Substitutions in a nanobody designed against a bacterial PIN-family protein

The target is a putative toxin-antitoxin system toxin component of the PIN family, from bacteria.

Target sequence: MKIVLDTNVLISSILIEGSITDIALTKAEKYHDILCSDKIYGELVKALMLPKFDKYISRYRRKKFMESFENRATFVKVEEVINACRDPKDNMFLELAVSAKADLIITGDKDLLELNPFRGTQIISPKEFIEQI

Starting nanobody, numbered sequentially along the chain: QVQLQESGGGLVQAGGSLRLSCAASGSVDRIVSAGWYRQAPGKQRELVAHSRVSGLLSYADSVKGRFTISRDNAKNTVYLQMNSLKPEDTAVYYCNAKPYTRDGFSRNYWGQGTQVTVSS

Modelled complex:
């Protein structure tokens, strides 16, 4: 399946080893096609390199995570413009999903989950992904 | 289809320099990320240098300060400048590139490799 991961799911996965988000990412990497865009990747790098994470996860481990994610992800040119989310920052996940005809968006964000389904894309939680996919 | 062609390998004395090139041709829009890997006899292929998405650069610890990766996006070409070469740098060097293809999705491609031999 073609899968879009919310950046917060990705950040959470590295913060807590063995967490639901870590398990979801591992499953997605092993069995599915993880999609990304230049915009989403840029926001992930910016968020993950924030100083507030320095005391939890070394910069080396965060850099290695970003490199591994980039190696595994399929990058998609996004030319769609979507204004459906209450938080405009979240529109980029819908734009990627529509442009790629993604099967799933995986997110814990209630505002995104409430948009399920979005133009043929299912929007589900990490827990639902682990249990039902 | 996309093809990657390496060039610039060869024999060089220790302390010398080489510049490797990797040109992408075919159905290539632009390169998302690209890098150089190497494989010595009896060893696994290892990362040397990678030009990441958004221009971030990665280097193996063994080559930091000696090797420089760069890209020419107009020519869809990736370079590796190798300075202060050591006999331990002797390997086949492979280009890896992830271009966008015409369908708007990225795909990974590998070159056939170029031999670098550093003599004592």
């Amino acid at each position: 399946m073609k899968i879009v991961l919310d950046t917060n799911v990705l950040i959470s996965s590295i913060l807590i080893e063995g967490s639901i988000t870590d398990i979801a990412l591992t499953k997605a990497e092993k069995y599915h096609d993880i999609l990304c865009s230049d915009k989403i990747y840029g926001e992930l790098v910016k968020a993950l390199m924030l100083p507030k994470f320095d005391k939890y996860i070394s910069r080396y481990r965060r850099k290695k995570f970003m490199e591994s994610f980039e190696n595994r992800a399929t990058f998609v040119k996004v030319e769609e413009v979507i204004n459906a989310c209450r938080d405009p920052k979240d529109n980029m996940f819908l734009e990627l999903a529509v442009s790629a005809k993604a099967d799933l968006i995986i997110t814990g964000d209630k505002d995104l989950l409430e948009l399920n389904p979005f133009r043929g894309t299912q929007i589900i939680s990490p827990k639902e992904f682990i249990e039902q996919i | 289809q996309v093809q990657l062609q390496e060039s610039g390998g060869g024999l060089v004395q220790a302390g010398g320099s080489l510049r490797l090139s990797c040109a992408a041709s075919g159905s290539v829009d632009r390169i998302v990320s690209a890098g150089w890997y190497r494989q010595a006899p009896g060893k696994q292929r290892e990362l040397v240098a990678h030009s990441r998405v958004s221009g971030l650069l990665s280097y193996a610890d063994s080559v930091k300060g000696r090797f420089t990766i760069s890209r020419d996006n107009a020519k869809n070409t990736v370079y590796l400048q190798m300075n202060s070469l050591k006999p331990e740098d002797t390997a086949v060097y492979y280009c890896n590139a992830k271009p966008y293809t015409r369908d708007g999705f990225s795909r990974n491609y590998w070159g056939q490799g170029t031999q670098v031999t550093v003599s004592s």

All structures and effects on binding come from structure prediction, so they are plausible estimates rather than measurements.

1. The starting nanobody, the initial working design, receives G104->T and F105->L in CDR3. G104 forms a backbone hydrogen bond with target K77, and F105 rests against target T74, V76 and A100. The pair is predicted to weaken binding greatly and is dropped. No reliable binding mode emerges. Threonine may restrict a backbone that needs glycine's freedom, or leucine may cover less surface than the ring.

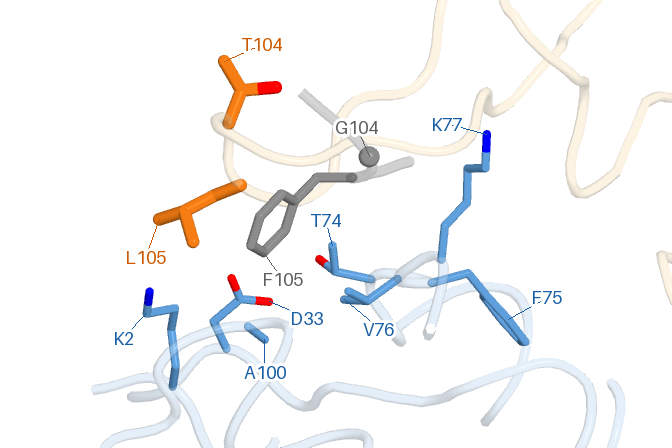
G104->T and F105->L, overlaid on the earlier pose near target T74, V76, K77 and A100, with old side chains gray, new ones orange and target residues blue. Dashes in these pictures mark polar contacts in a single prediction; the text follows the consensus of the predictions, so the two can differ.

2. The next design combines V53->I in CDR2 with T101->L in CDR3. V53 lies against target Y41, E70 and F75 and hydrogen-bonds to E70 through its backbone, while T101 has no stable contact. Predicted binding is essentially unchanged, and the working design stands. I53 keeps valine's contacts and L101 finds none, though binder V32 loses target F75. An extra methylene at 53 seems to fit without adding anything useful.

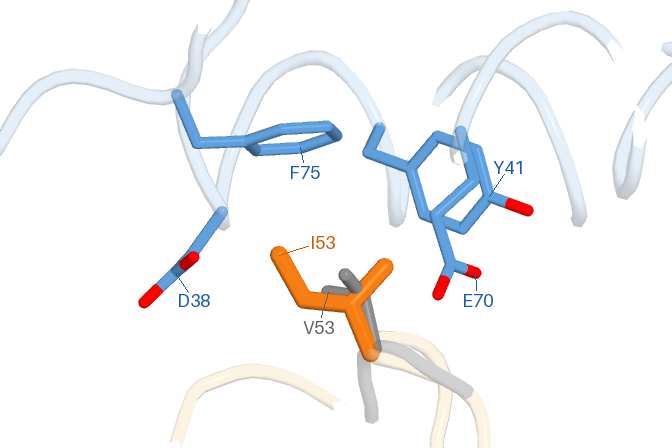
V53->I beside target D38, Y41, E70 and F75.

3. S58->K replaces a CDR2 serine that hydrogen-bonds to target E67. This is predicted to diminish binding and is not kept. K58 lies against E67 and forms a salt bridge with it, and binder D29 gains packing against target K77. These gains do not explain the result, although desolvating and ordering a lysine can cost more than an ion pair returns.

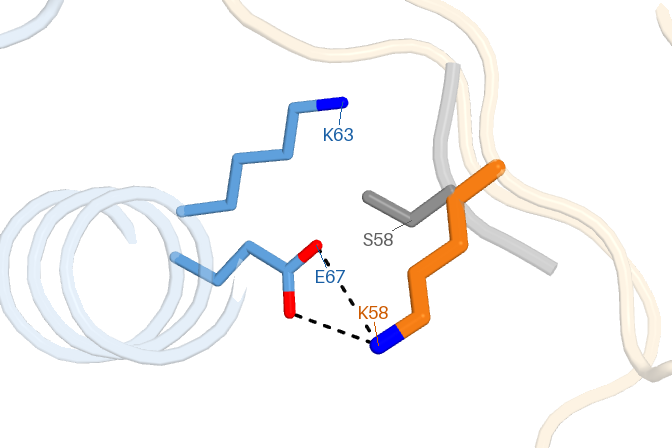
S58->K with target K63 and E67.

4. Y100->R and F105->Y alter both aromatics at the CDR3 interface. Y100 hydrogen-bonds to target D38 and lies along F75, V76 and K77, while F105 covers target T74, V76 and A100. Binding is predicted to weaken sharply, so both are discarded. The nanobody cannot be placed with confidence. Arginine could in principle pair with D38, but it lacks the ring and brings positive charge near K77; the new hydroxyl at 105 may also be at fault.

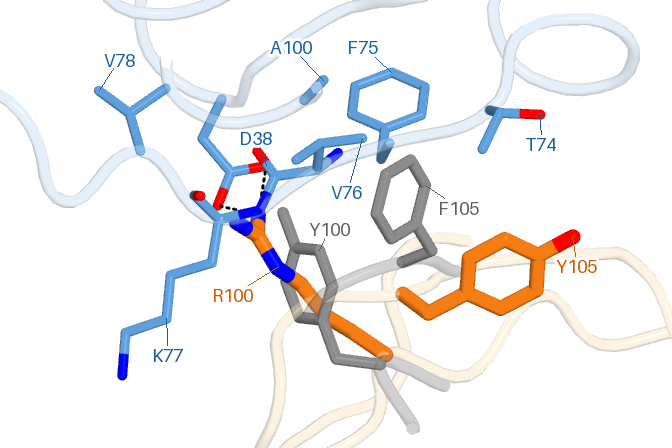
Y100->R and F105->Y with target D38, T74, F75, V76, K77 and A100.

5. Y100->E is paired with G104->Q, changing the tyrosine that spans target D38 and F75 to K77 and the glycine bonded to that lysine's backbone. The design is predicted to diminish binding severely and is set aside. Its position on the target is uncertain. Glutamate gives up aromatic packing and may repel D38, while glutamine may hinder the close approach of the backbones.

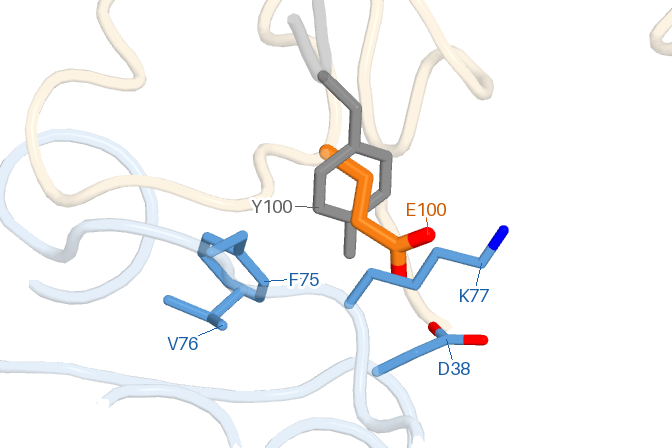
Y100->E with target D38, F75, V76 and K77.

6. K98->F changes a CDR3 lysine that hydrogen-bonds to the backbone of target E70, N71 and A73. On its own, this substitution is predicted to weaken binding greatly, and lysine stays. No dependable complex is obtained. Carbonyls exposed where a target helix gives way to a loop probably favor lysine's ammonium group, which a phenyl ring cannot imitate.

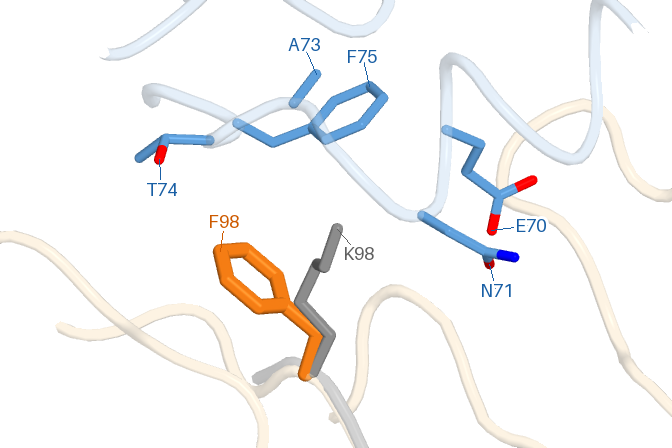
K98->F, overlaid on the earlier pose, with target E70, N71, A73, T74 and F75.

7. CDR2 receives R52->G and S54->L. R52 lies against target E67 and E70, with a salt bridge to E70 and a hydrogen bond to N71; S54 has no persistent contact. Together they are predicted to strengthen binding, and this becomes the working design. G52 only grazes E70, while L54 now meets target Y41. New hydrophobic packing may outweigh the lost polar bonds, or glycine may let the loop settle better; the two effects are not separated.

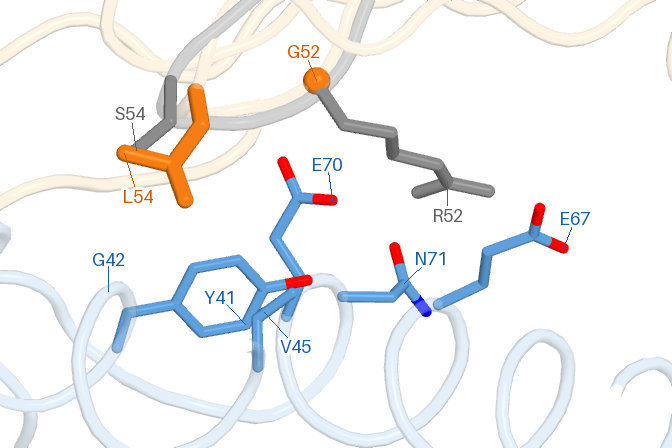
R52->G and S54->L with target Y41, G42, V45, E67, E70 and N71.

8. In CDR1, R30->F replaces an arginine salt-bridged to target D38. The substitution is predicted to weaken binding and is not adopted. F30 leans on target K77 instead. A bulky nonpolar ring may be a poor trade for an ion pair among these charged residues.

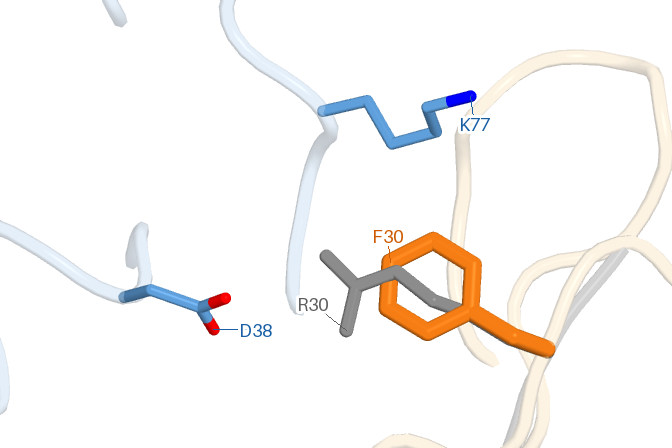
R30->F with target D38 and K77.

9. S33->T in CDR1 accompanies P99->V in CDR3. S33 hydrogen-bonds to target E70, and P99 has no lasting contact. This combination is predicted to boost binding, and both substitutions enter the working design. T33 packs against E70 in place of the hydrogen bond, and V99 stays off the target. Binder K98 loses its bond to the E70 backbone but gains packing on target F75. Threonine's methyl group or a CDR3 freed from proline could be responsible.

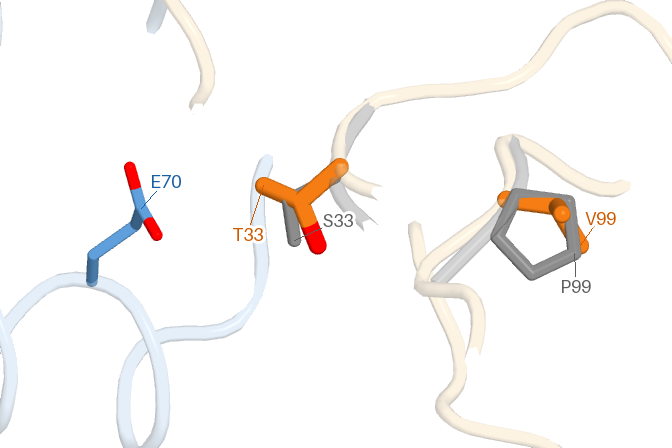
S33->T and P99->V with target E70.

10. R30->Y is combined with N108->S in CDR3. R30 still pairs with target D38, and N108 only brushes target N71. Binding is predicted to stay about level, so neither is retained. Y30 rests on target K77, S108 has no stable contact, and binder K98 trades its F75 packing back for the E70 backbone bond. Tyrosine's hydroxyl may suit these polar surroundings better than a bare ring, but the other differences from design 8 blur the comparison.

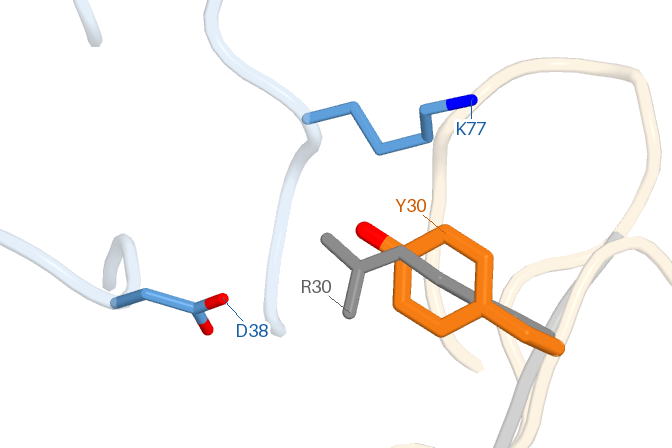
R30->Y with target D38 and K77.

11. This design joins V53->I and F105->Y. V53 now touches target D38 as well as Y41, E70 and F75, and F105 still covers target T74, V76 and A100. The pair is predicted to diminish binding substantially and is dropped. Y105 retains only V76, I53 loses D38, and binder V32 and L54 lose target F75 and G42, respectively. Since I53 was tolerated in design 2, the likelier cause is position 105, whose site may not accommodate a hydroxyl.

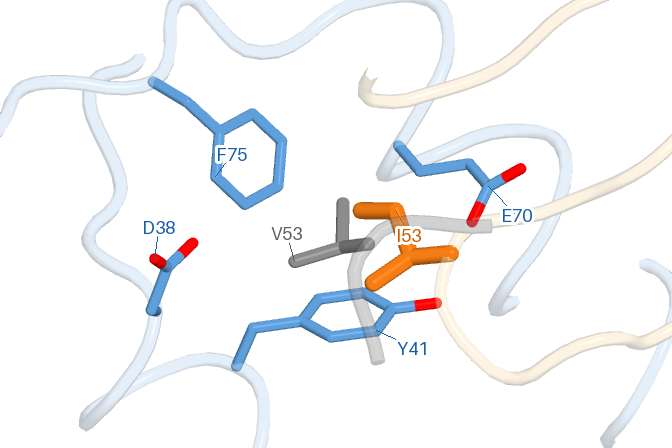
V53->I with target D38, Y41, E70 and F75.

12. R30->S shortens the CDR1 residue that forms the salt bridge with target D38. It is predicted to strengthen binding and is carried into the working design. S30 makes only glancing contact with target K77, so no new bond explains the gain. Serine may avoid both arginine's repulsion from K77 and the bulk of a ring. That would fit the aromatic substitutions, which remove the same charge without a predicted benefit.

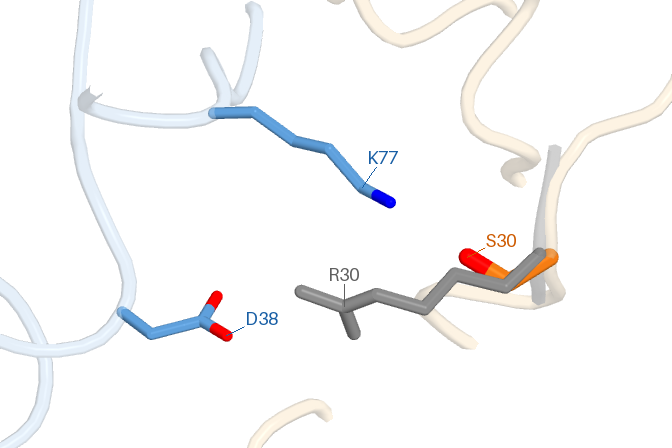
R30->S with target D38 and K77.

13. K98->Y replaces the lysine that now bonds to the backbone of target N71 and A73 and lies against F75. Binding is predicted to diminish drastically, and K98 is kept. The complex has no well-defined arrangement. As with phenylalanine, a rigid, uncharged ring seems unable to serve these carbonyls, even with a hydroxyl available.

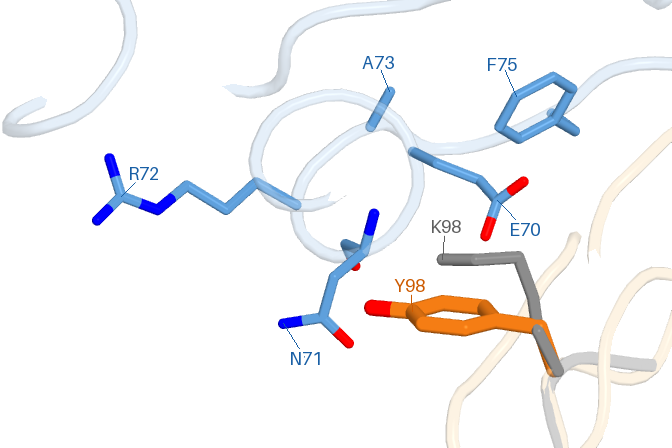
K98->Y, overlaid on the earlier pose, with target E70, N71, R72, A73 and F75.

14. V53->K and Y100->D introduce charges at two positions that both contact target D38 and F75. V53 also meets Y41 and E70, and Y100 meets V76 and K77. The design is predicted to weaken binding greatly and is abandoned. No trustworthy placement is found. Either lysine in a site suited to valine or a short acid near D38 could disrupt the packing around F75.

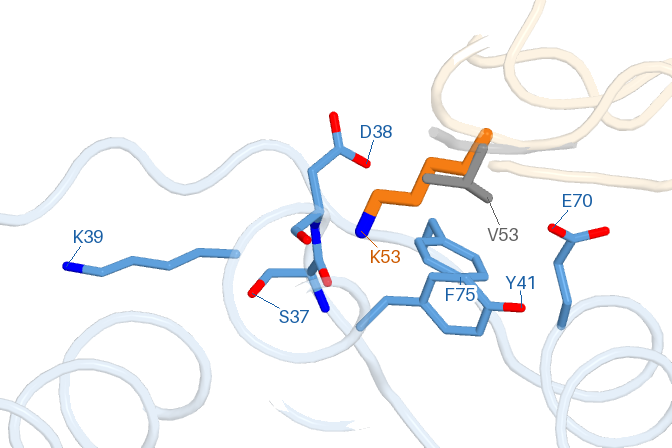
V53->K, overlaid on the earlier pose, with target D38, Y41, E70 and F75.

15. S58->K returns, now with R102->D in CDR3. Neither original residue has a stable target contact in the current working design. Predicted binding hardly moves, and the working design is unchanged. K58 again packs against and pairs with target E67 but sits near the like charge of target K64, while D102 makes no steady contact. Attraction and repulsion may cancel; as in design 3, the salt bridge brings no evident gain.

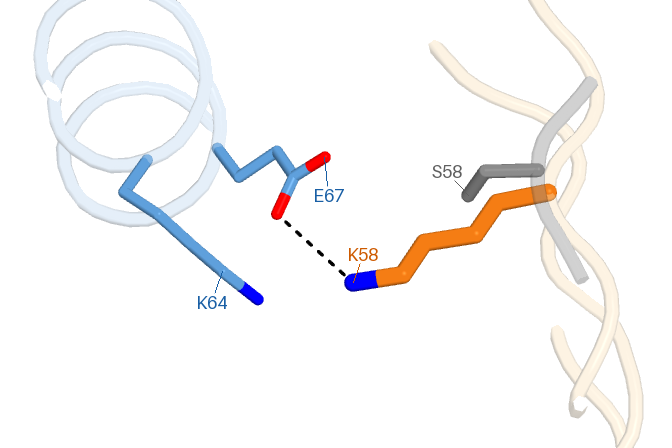
S58->K with target K64 and E67.

16. V32->A in CDR1 is combined with V53->I. Both valines touch target F75, and V53 also meets D38, Y41 and E70. The pair is predicted to leave binding much as it is and is not taken up. A32 loses F75, I53 loses D38 but keeps its other contacts, and binder S30 gains a hydrogen bond to target K77. The V32 contact appears dispensable, or its loss is compensated.

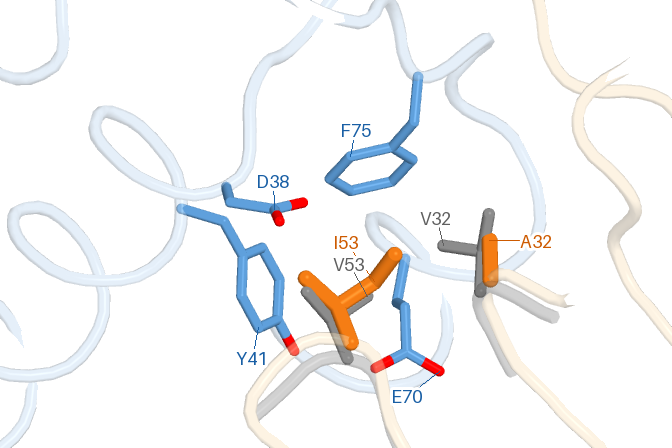
V32->A and V53->I with target D38, Y41, E70 and F75.

Design 12 is the best overall, carrying R30->S, S33->T, R52->G, S54->L and P99->V. Its interface is modelled with confidence, and it is predicted to bind far more strongly than the starting nanobody.

Final sequence: QVQLQESGGGLVQAGGSLRLSCAASGSVDSIVTAGWYRQAPGKQRELVAHSGVLGLLSYADSVKGRFTISRDNAKNTVYLQMNSLKPEDTAVYYCNAKVYTRDGFSRNYWGQGTQVTVSS

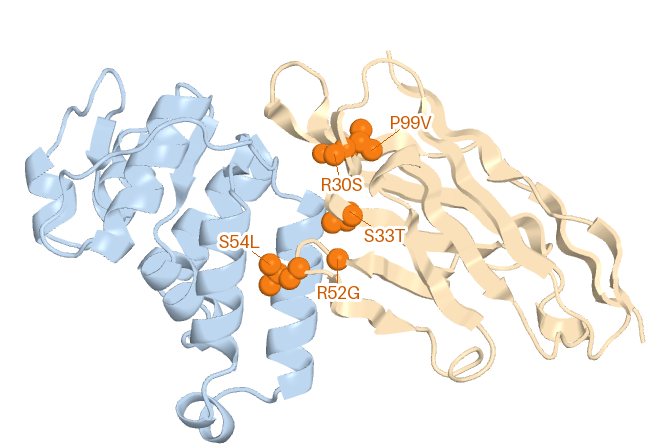
The final complex, with the target pale blue, the binder pale orange and side chains that differ from the start as orange spheres.

The predictions favor a binder whose CDR3 follows the target loop from A73 to K77, with G104 and S106 bonding to the backbone of target K77 and F75. Binder position 98 calls for lysine, which reaches the backbone of target N71 and A73. Tyrosine at 100 links target D38 to the loop, and phenylalanine at 105 covers target T74, V76 and A100. Every design altering 98, 100, 104 or 105 is predicted to weaken binding greatly, although only 98 is tested alone.

On the target's helices, the predictions favor valine or isoleucine at binder position 53, against Y41, E70 and F75, and leucine at 54, against Y41, G42 and V45, in combination with glycine at 52. Binder T33, introduced with V99, packs on target E70, which also accepts a hydrogen bond from binder H50. A small polar residue suits position 30, while binder D29 pairs with target K77.

The predictions argue against rings at binder position 98, charges at 53 or 100, a hydroxyl at 105 and phenylalanine at 30. Salt bridges are a poor guide here: the best design gives up those from R30 and R52, and adding one at 58 brings no predicted gain.